# Shaping a nanobody against a halobacterial winged-helix domain

The target was a Ribonuclease R winged-helix domain-containing protein from Halobacteria, and the sequence used may represent just one domain of it.

Target sequence: MTGSDDAILEFLKDTGAGHNYQGIANNFEDRGIEISYKTITRRLPKLEGADLVRILPGKGKYYAITERGKGYLDGEADLRDEPDPSK

The binding site was mostly helical, mixing acidic side chains with a hydrophobic patch, and a short loop ran along its edge. The binder was a nanobody that reached the site with all three of its binding loops, CDR1, CDR2 and CDR3.

Starting nanobody: QVQLVETGGGLVQPGGSLRLSCAASGFSFNDAYMGWARQVPGKGLEWVSYIGLFGNALYQSSVKGRFTISRDNAKSTVYLQMNSLKPEDTAVYYCARIRSLGGWRAGLGNIDYWGQGTQVTVSS

Computed backbone of the complex, before any changes:
Amino acid sequence: MTGSDDAILEFLKDTGAGHNYQGIANNFEDRGIEISYKTITRRLPKLEGADLVRILPGKGKYYAITERGKGYLDGEADLRDEPDPSK
Amino acid sequence: QVQLVETGGGLVQPGGSLRLSCAASGFSFNDAYMGWARQVPGKGLEWVSYIGLFGNALYQSSVKGRFTISRDNAKSTVYLQMNSLKPEDTAVYYCARIRSLGGWRAGLGNIDYWGQGTQVTVSS
Repeated sequence: MTGSDDAILEFLKDTGAGHNYQGIANNFEDRGIEISYKTITRRLPKLEGADLVRILPGKGKYYAITERGKGYLDGEADLRDEPDPSK
Repeated sequence: QVQLVETGGGLVQPGGSLRLSCAASGFSFNDAYMGWARQVPGKGLEWVSYIGLFGNALYQSSVKGRFTISRDNAKSTVYLQMNSLKPEDTAVYYCARIRSLGGWRAGLGNIDYWGQGTQVTVSS
């Protein structure tokens, strides 16, 4: 997990909604968070592979945080036994 | 150069409250994860609380419900509101910059810079 992964998960939890790549990037820019669109597009699929986010059904790729992702942010999940999202 | 300057420590009776402040400079505060650690006499250094970029906060179990971490990005400042203080909270409190929020396993190895500390003493 990286600092960018934590920021993405925090944002998705804070809004309680699904977002596409550009939506996340725009919100980070508005808050002065220096995490690029390219970083977001690279990290979200890895977070999805680790079941920390899920892709919502329907048109486009909208990502929402899972209960496992919320547990990570709250310190309730032990991720050492889970897939490494950096892979 | 990175600077973290803690203020607000002091002597307080059990059950009392203190608010610590940490003025930060020399780095991009808005995308920095921040927190507090403490050096307890005879017990070493332990983490207290971490705060993320969107206000997600983590607390050590012994302080959860009594302490509240917050941040003000406009002032580049982190706060620790400490309520219902106990003698075992007596420690030097350090403001810290951390590499990631990392969940409850962030530990002390996650700290990449800390300040000089402020003494908090809880005694009758």

The structures and binding effects described here were all predicted by computation, not measured. Numbering is sequential along each chain and follows no antibody scheme. Each mutant was compared with its parent, the best design up to that point.

## CDR1, CDR2 and the acidic surface

The first change was D31S in CDR1. The binder's D31 rested against target I33, with its negative charge close to that of target E34. Predicted affinity was higher, and this mutant became the parent. Serine hydrogen-bonded to the backbone of target G32 and E34, so it probably both relieved repulsion and supplied a polar group short enough to fit beside the loop.

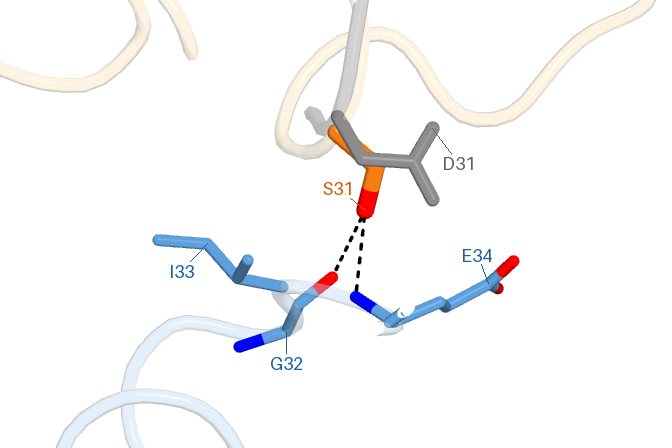
D31S, with the old side chain in gray, the new one in orange, and target G32, I33 and E34 in blue. Dashes in these pictures mark polar contacts in a single prediction; the text goes by what most predictions agree on, which may be fewer bonds.

N56T altered a CDR2 asparagine that lay against target E10 and hydrogen-bonded to both E10 and K13. Predicted binding was about the same, and the parent was kept. Threonine added a side-chain bond to E10, and binder G55 a backbone one, but the K13 bond disappeared, suggesting an even trade.

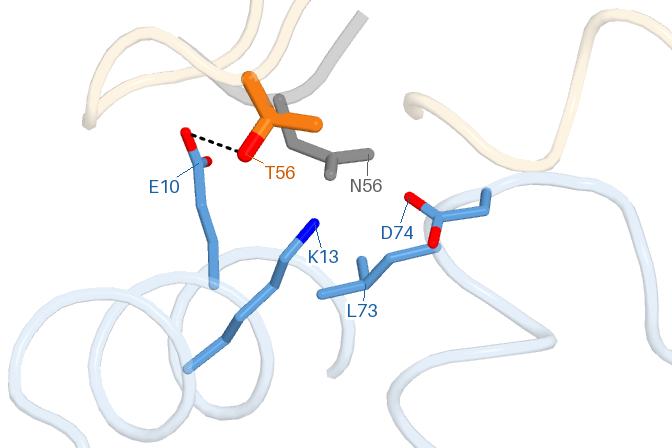
N56T beside target E10, K13, L73 and D74.

Y33V+L53I changed both loops. Binder Y33 had covered target G3 and D6 while bonding to the backbone of G3 and A7, and binder L53 had nestled against target A7 and I33. The pair was predicted to impair binding and was dropped. Isoleucine preserved leucine's contacts, whereas valine made no lasting contact and CDR1 lost bonds to the backbone of target R31 and G32. The missing ring was the likelier cause, although neither change was tested alone.

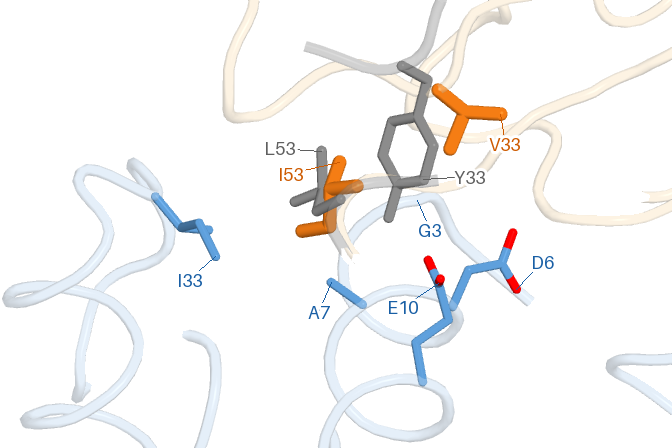
Y33V+L53I with target G3, D6, A7, E10 and I33.

S28N lengthened a CDR1 serine that only grazed target G32 and E34. Predicted affinity hardly moved, so serine stayed. Asparagine hydrogen-bonded to E34 and to the G32 backbone, but such bonds at the rim may do little more than replace bonds to water.

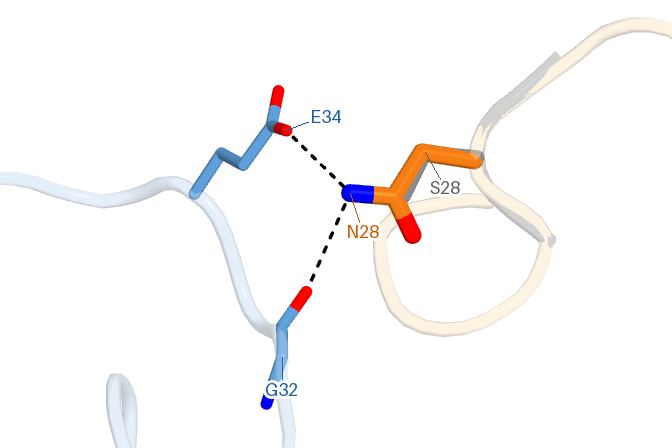
S28N near target G32 and E34.

## CDR2 along the helix

L53G+N56Q replaced the binder leucine that met target A7 and I33, along with the asparagine that engaged target E10 and K13. Predicted affinity was far lower, and the mutant was discarded. It could not be placed reliably on the target, so its contacts were unknown. Glycine removes a hydrophobic side chain and loosens a loop, while glutamine pushes the amide farther out, and either could have contributed.

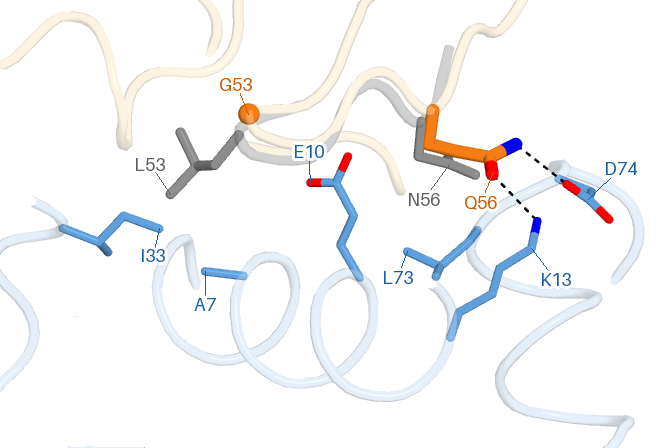
L53G+N56Q with target A7, E10, K13 and I33.

L53Y+G55H put a ring in place of that same leucine and another at binder G55, which had only brushed target E10. This combination was predicted to impair binding, leaving the parent in place. Tyrosine still reached A7 and I33, and histidine's backbone bonded to E10, but binder N30 lost its bond to the backbone of target R31. The added bulk of either ring may have disturbed the seating of CDR1.

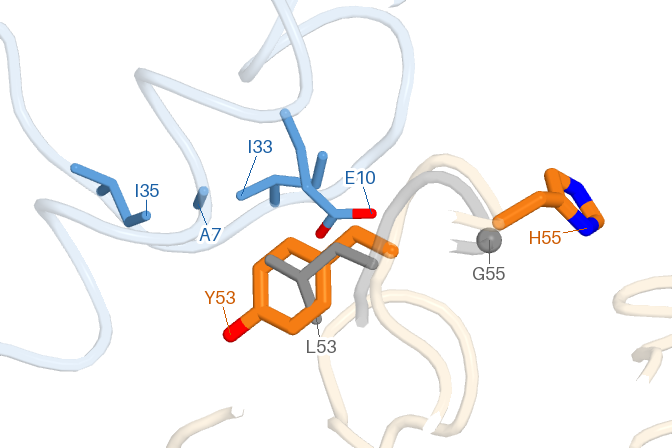
L53Y+G55H beside target A7, E10, I33 and I35.

## The target loop and the hydrophobic patch

S31R introduced a positive charge where the binder's serine bonded to the backbone of target G32 and E34. Predicted affinity fell sharply, and serine was retained. Arginine lay against E34 and bonded to its backbone, while binder N30 switched its backbone partner from target R31 to G32. Since aspartate had also fared worse than serine, small size and neutrality seemed to matter more here than an opposite charge.

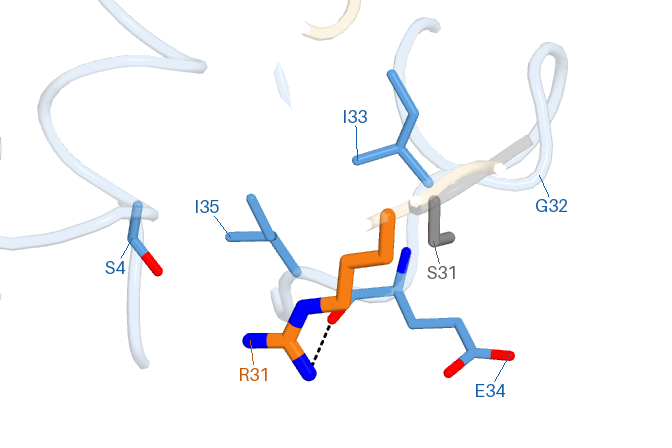
S31R with target G32, I33, E34 and I35.

F54K+L58I changed two CDR2 residues. Binder F54 sat among target E10, F11, F28, R31 and I33, and binder L58 leaned on target D74. The pair was predicted to impair binding severely and was set aside. No dependable bound arrangement emerged. Putting a charged lysine into a largely hydrophobic patch was the most plausible problem, though L58I may have shared the blame.

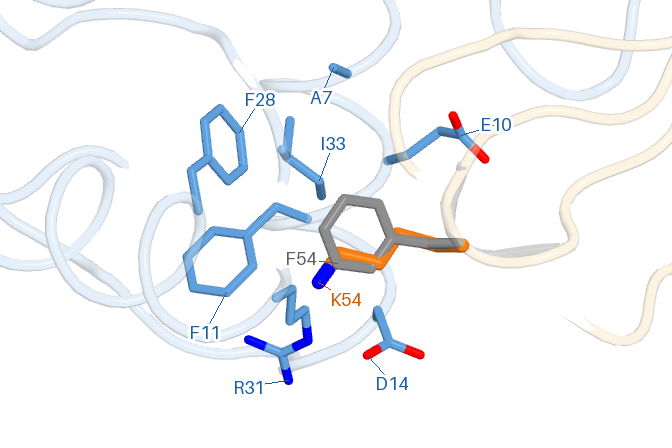
F54K laid onto the parent's pose, among target E10, F11, F28, R31 and I33.

S28D+R99G involved two lightly engaged binder residues, S28 near target G32 and E34, and R99 of CDR3 near target G3. Predicted affinity was lower, so neither change was kept. Aspartate pressed against the like-charged E34, and glycine had no stable target contact. Binder W104 gained contact with target L73, but binder S31 and L101 lost bonds to target G32 and D6, respectively. Repulsion, a looser CDR3 or both could account for the decline.

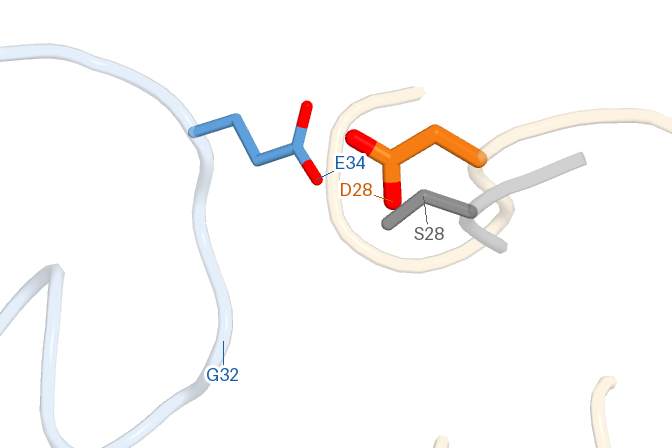
S28D next to target G32 and E34.

## The helical face from G3 to K13

Y33S+N56F exchanged the binder tyrosine over target G3 and D6 for serine, and the asparagine at target E10 and K13 for phenylalanine. Predicted affinity was much lower, and the parent stood. The modelled complex was too uncertain to read. Lost ring packing at 33 and lost side-chain hydrogen bonding at 56 were both reasonable explanations.

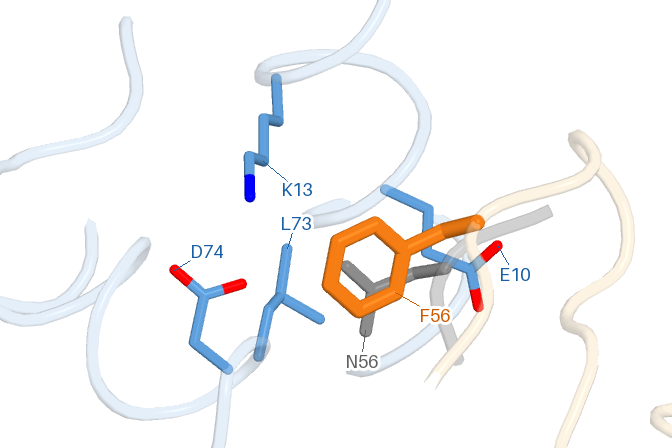
N56F with target E10, K13, L73 and D74.

Y33F removed only the hydroxyl from that tyrosine, which had hydrogen-bonded to the backbone of target G3 and A7. The change was predicted to improve binding and joined D31S in the parent. Phenylalanine lay against target G3, D6 and A7, and binder G55 gained a backbone bond to target E10. The ring appeared to be the useful part, perhaps settling more comfortably on the helix without a polar tip to accommodate.

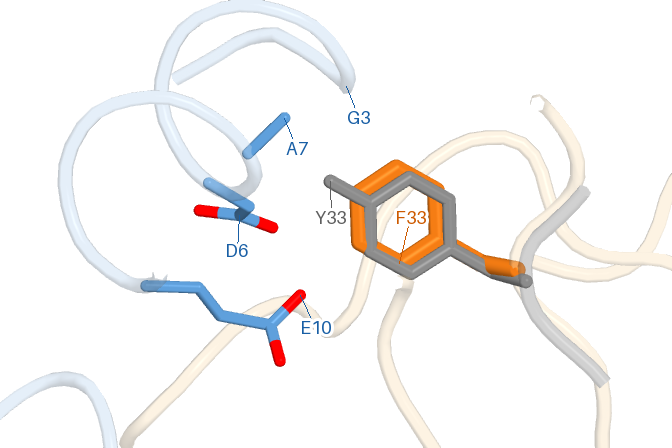
Y33F against target G3, D6, A7 and E10.

Next came N56T+S100G. In this parent, binder N56 contacted target E10, K13 and L73, while S100 in CDR3 skimmed target T2, G3 and D6. Predicted affinity rose, and both changes were carried forward. Threonine now hydrogen-bonded to both E10 and K13, and glycine stayed at the fringe of D6, although some contacts elsewhere were lost, including binder S31's bond to target G32. N56T alone had been neutral in an earlier parent, so the gain might have come from glycine's backbone freedom, from threonine in its new setting, or from the combination.

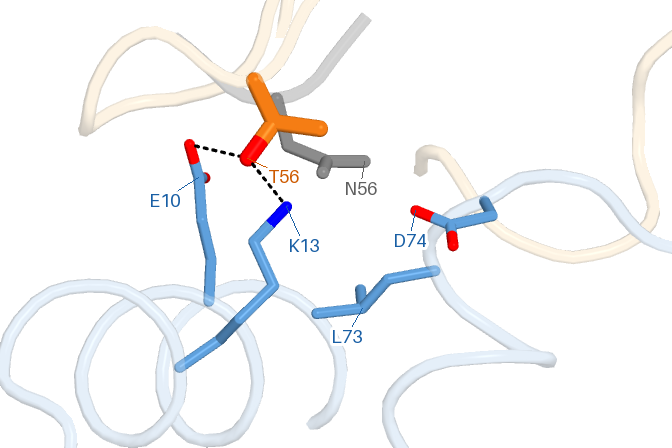
N56T alongside target E10, K13, L73 and D74.

F33M+R99Y replaced the binder ring lying on target G3, D6 and A7, plus the arginine that just reached G3. A large drop in predicted affinity ruled it out. The nanobody shifted, leaving methionine in faint contact with D6 and tyrosine without a consistent partner. Backbone bonds to D6 from binder L101 and G102 gave way to one from G103. A flexible chain may have been a poor substitute for the flat ring, but the effect of R99Y could not be separated.

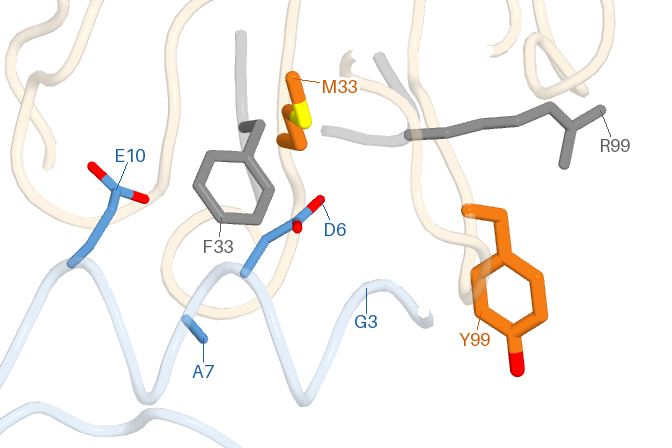
F33M+R99Y with target G3, D6, A7 and E10.

## The CDR1 rim and the flanks of CDR3

S28N was tried on the updated parent, where the binder's serine still made only glancing contact with target G32 and E34. Predicted binding was essentially unchanged, and the change was not adopted. Asparagine formed the same hydrogen bonds as before, again suggesting that extra polar contacts here brought little net benefit.

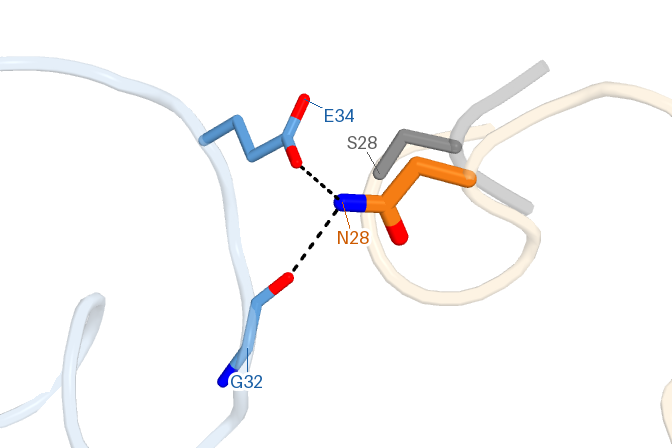
S28N beside target G32 and E34.

A106P altered a CDR3 alanine that had no persistent contact with the target. Predicted affinity stayed level, and alanine remained. Proline also stood clear of the target. Elsewhere, binder S31 regained its bond to target G32, and binder T56 and W104 touched target L73 and L52, respectively, while binder G102 lost its bond to target D6. These effects may have cancelled out.

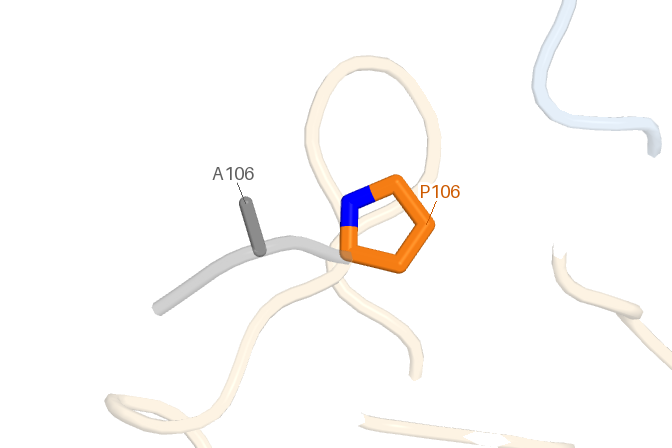
A106P with the parent laid onto the new pose and no target residue close enough to draw.

I98A trimmed another CDR3 residue without a regular target partner. It made no appreciable difference to predicted binding, and the parent was kept. Alanine did not engage the target either, so the larger side chain apparently contributed little to this interface.

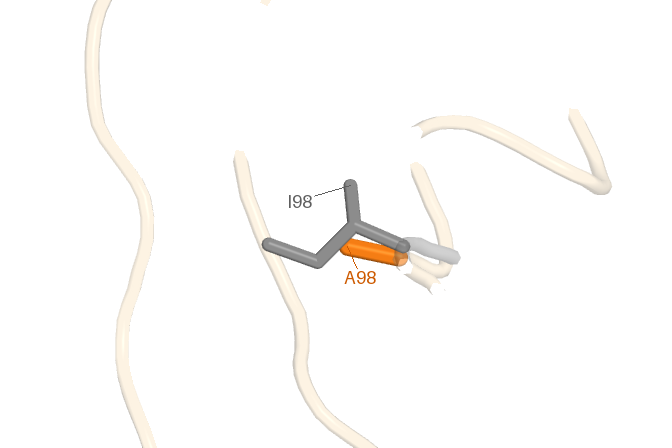
I98A, with no target residue near enough to show.

## The interface as a whole

The best design was D31S+Y33F+N56T+S100G. Its predicted affinity was far higher than that of the starting nanobody, and its interface was modelled with confidence.

Final nanobody: QVQLVETGGGLVQPGGSLRLSCAASGFSFNSAFMGWARQVPGKGLEWVSYIGLFGTALYQSSVKGRFTISRDNAKSTVYLQMNSLKPEDTAVYYCARIRGLGGWRAGLGNIDYWGQGTQVTVSS

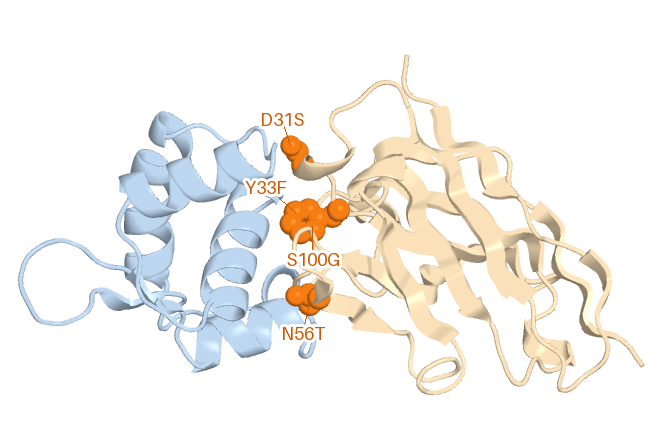
The final complex, with the target in pale blue, the binder in pale orange and the side chains that differ from the start as orange spheres.

The predictions favored a hydrophobic center on the binder: phenylalanine at 33 over target G3, D6 and A7, leucine at 53 against target A7 and I33, and phenylalanine at 54 in the patch around target F11 and F28. The evidence for 53 and 54 came from contacts and paired changes only.

Around that center, the favored design met the target's acids with hydrogen bonds. The backbone of binder residues 53 to 56 held target E10, a small polar threonine at 56 reached both E10 and K13, and the backbone of binder L101 and G102, following glycine at 100, held target D6. Beside target E34, the preference at binder position 31 was a small, neutral serine.

The predictions argued against aspartate or arginine at 31. Less directly, they also disfavored losing the ring at 33, glycine or tyrosine at 53, lysine at 54 and an acid at 28. Extra hydrogen bonds from position 28 brought no clear gain in predicted affinity.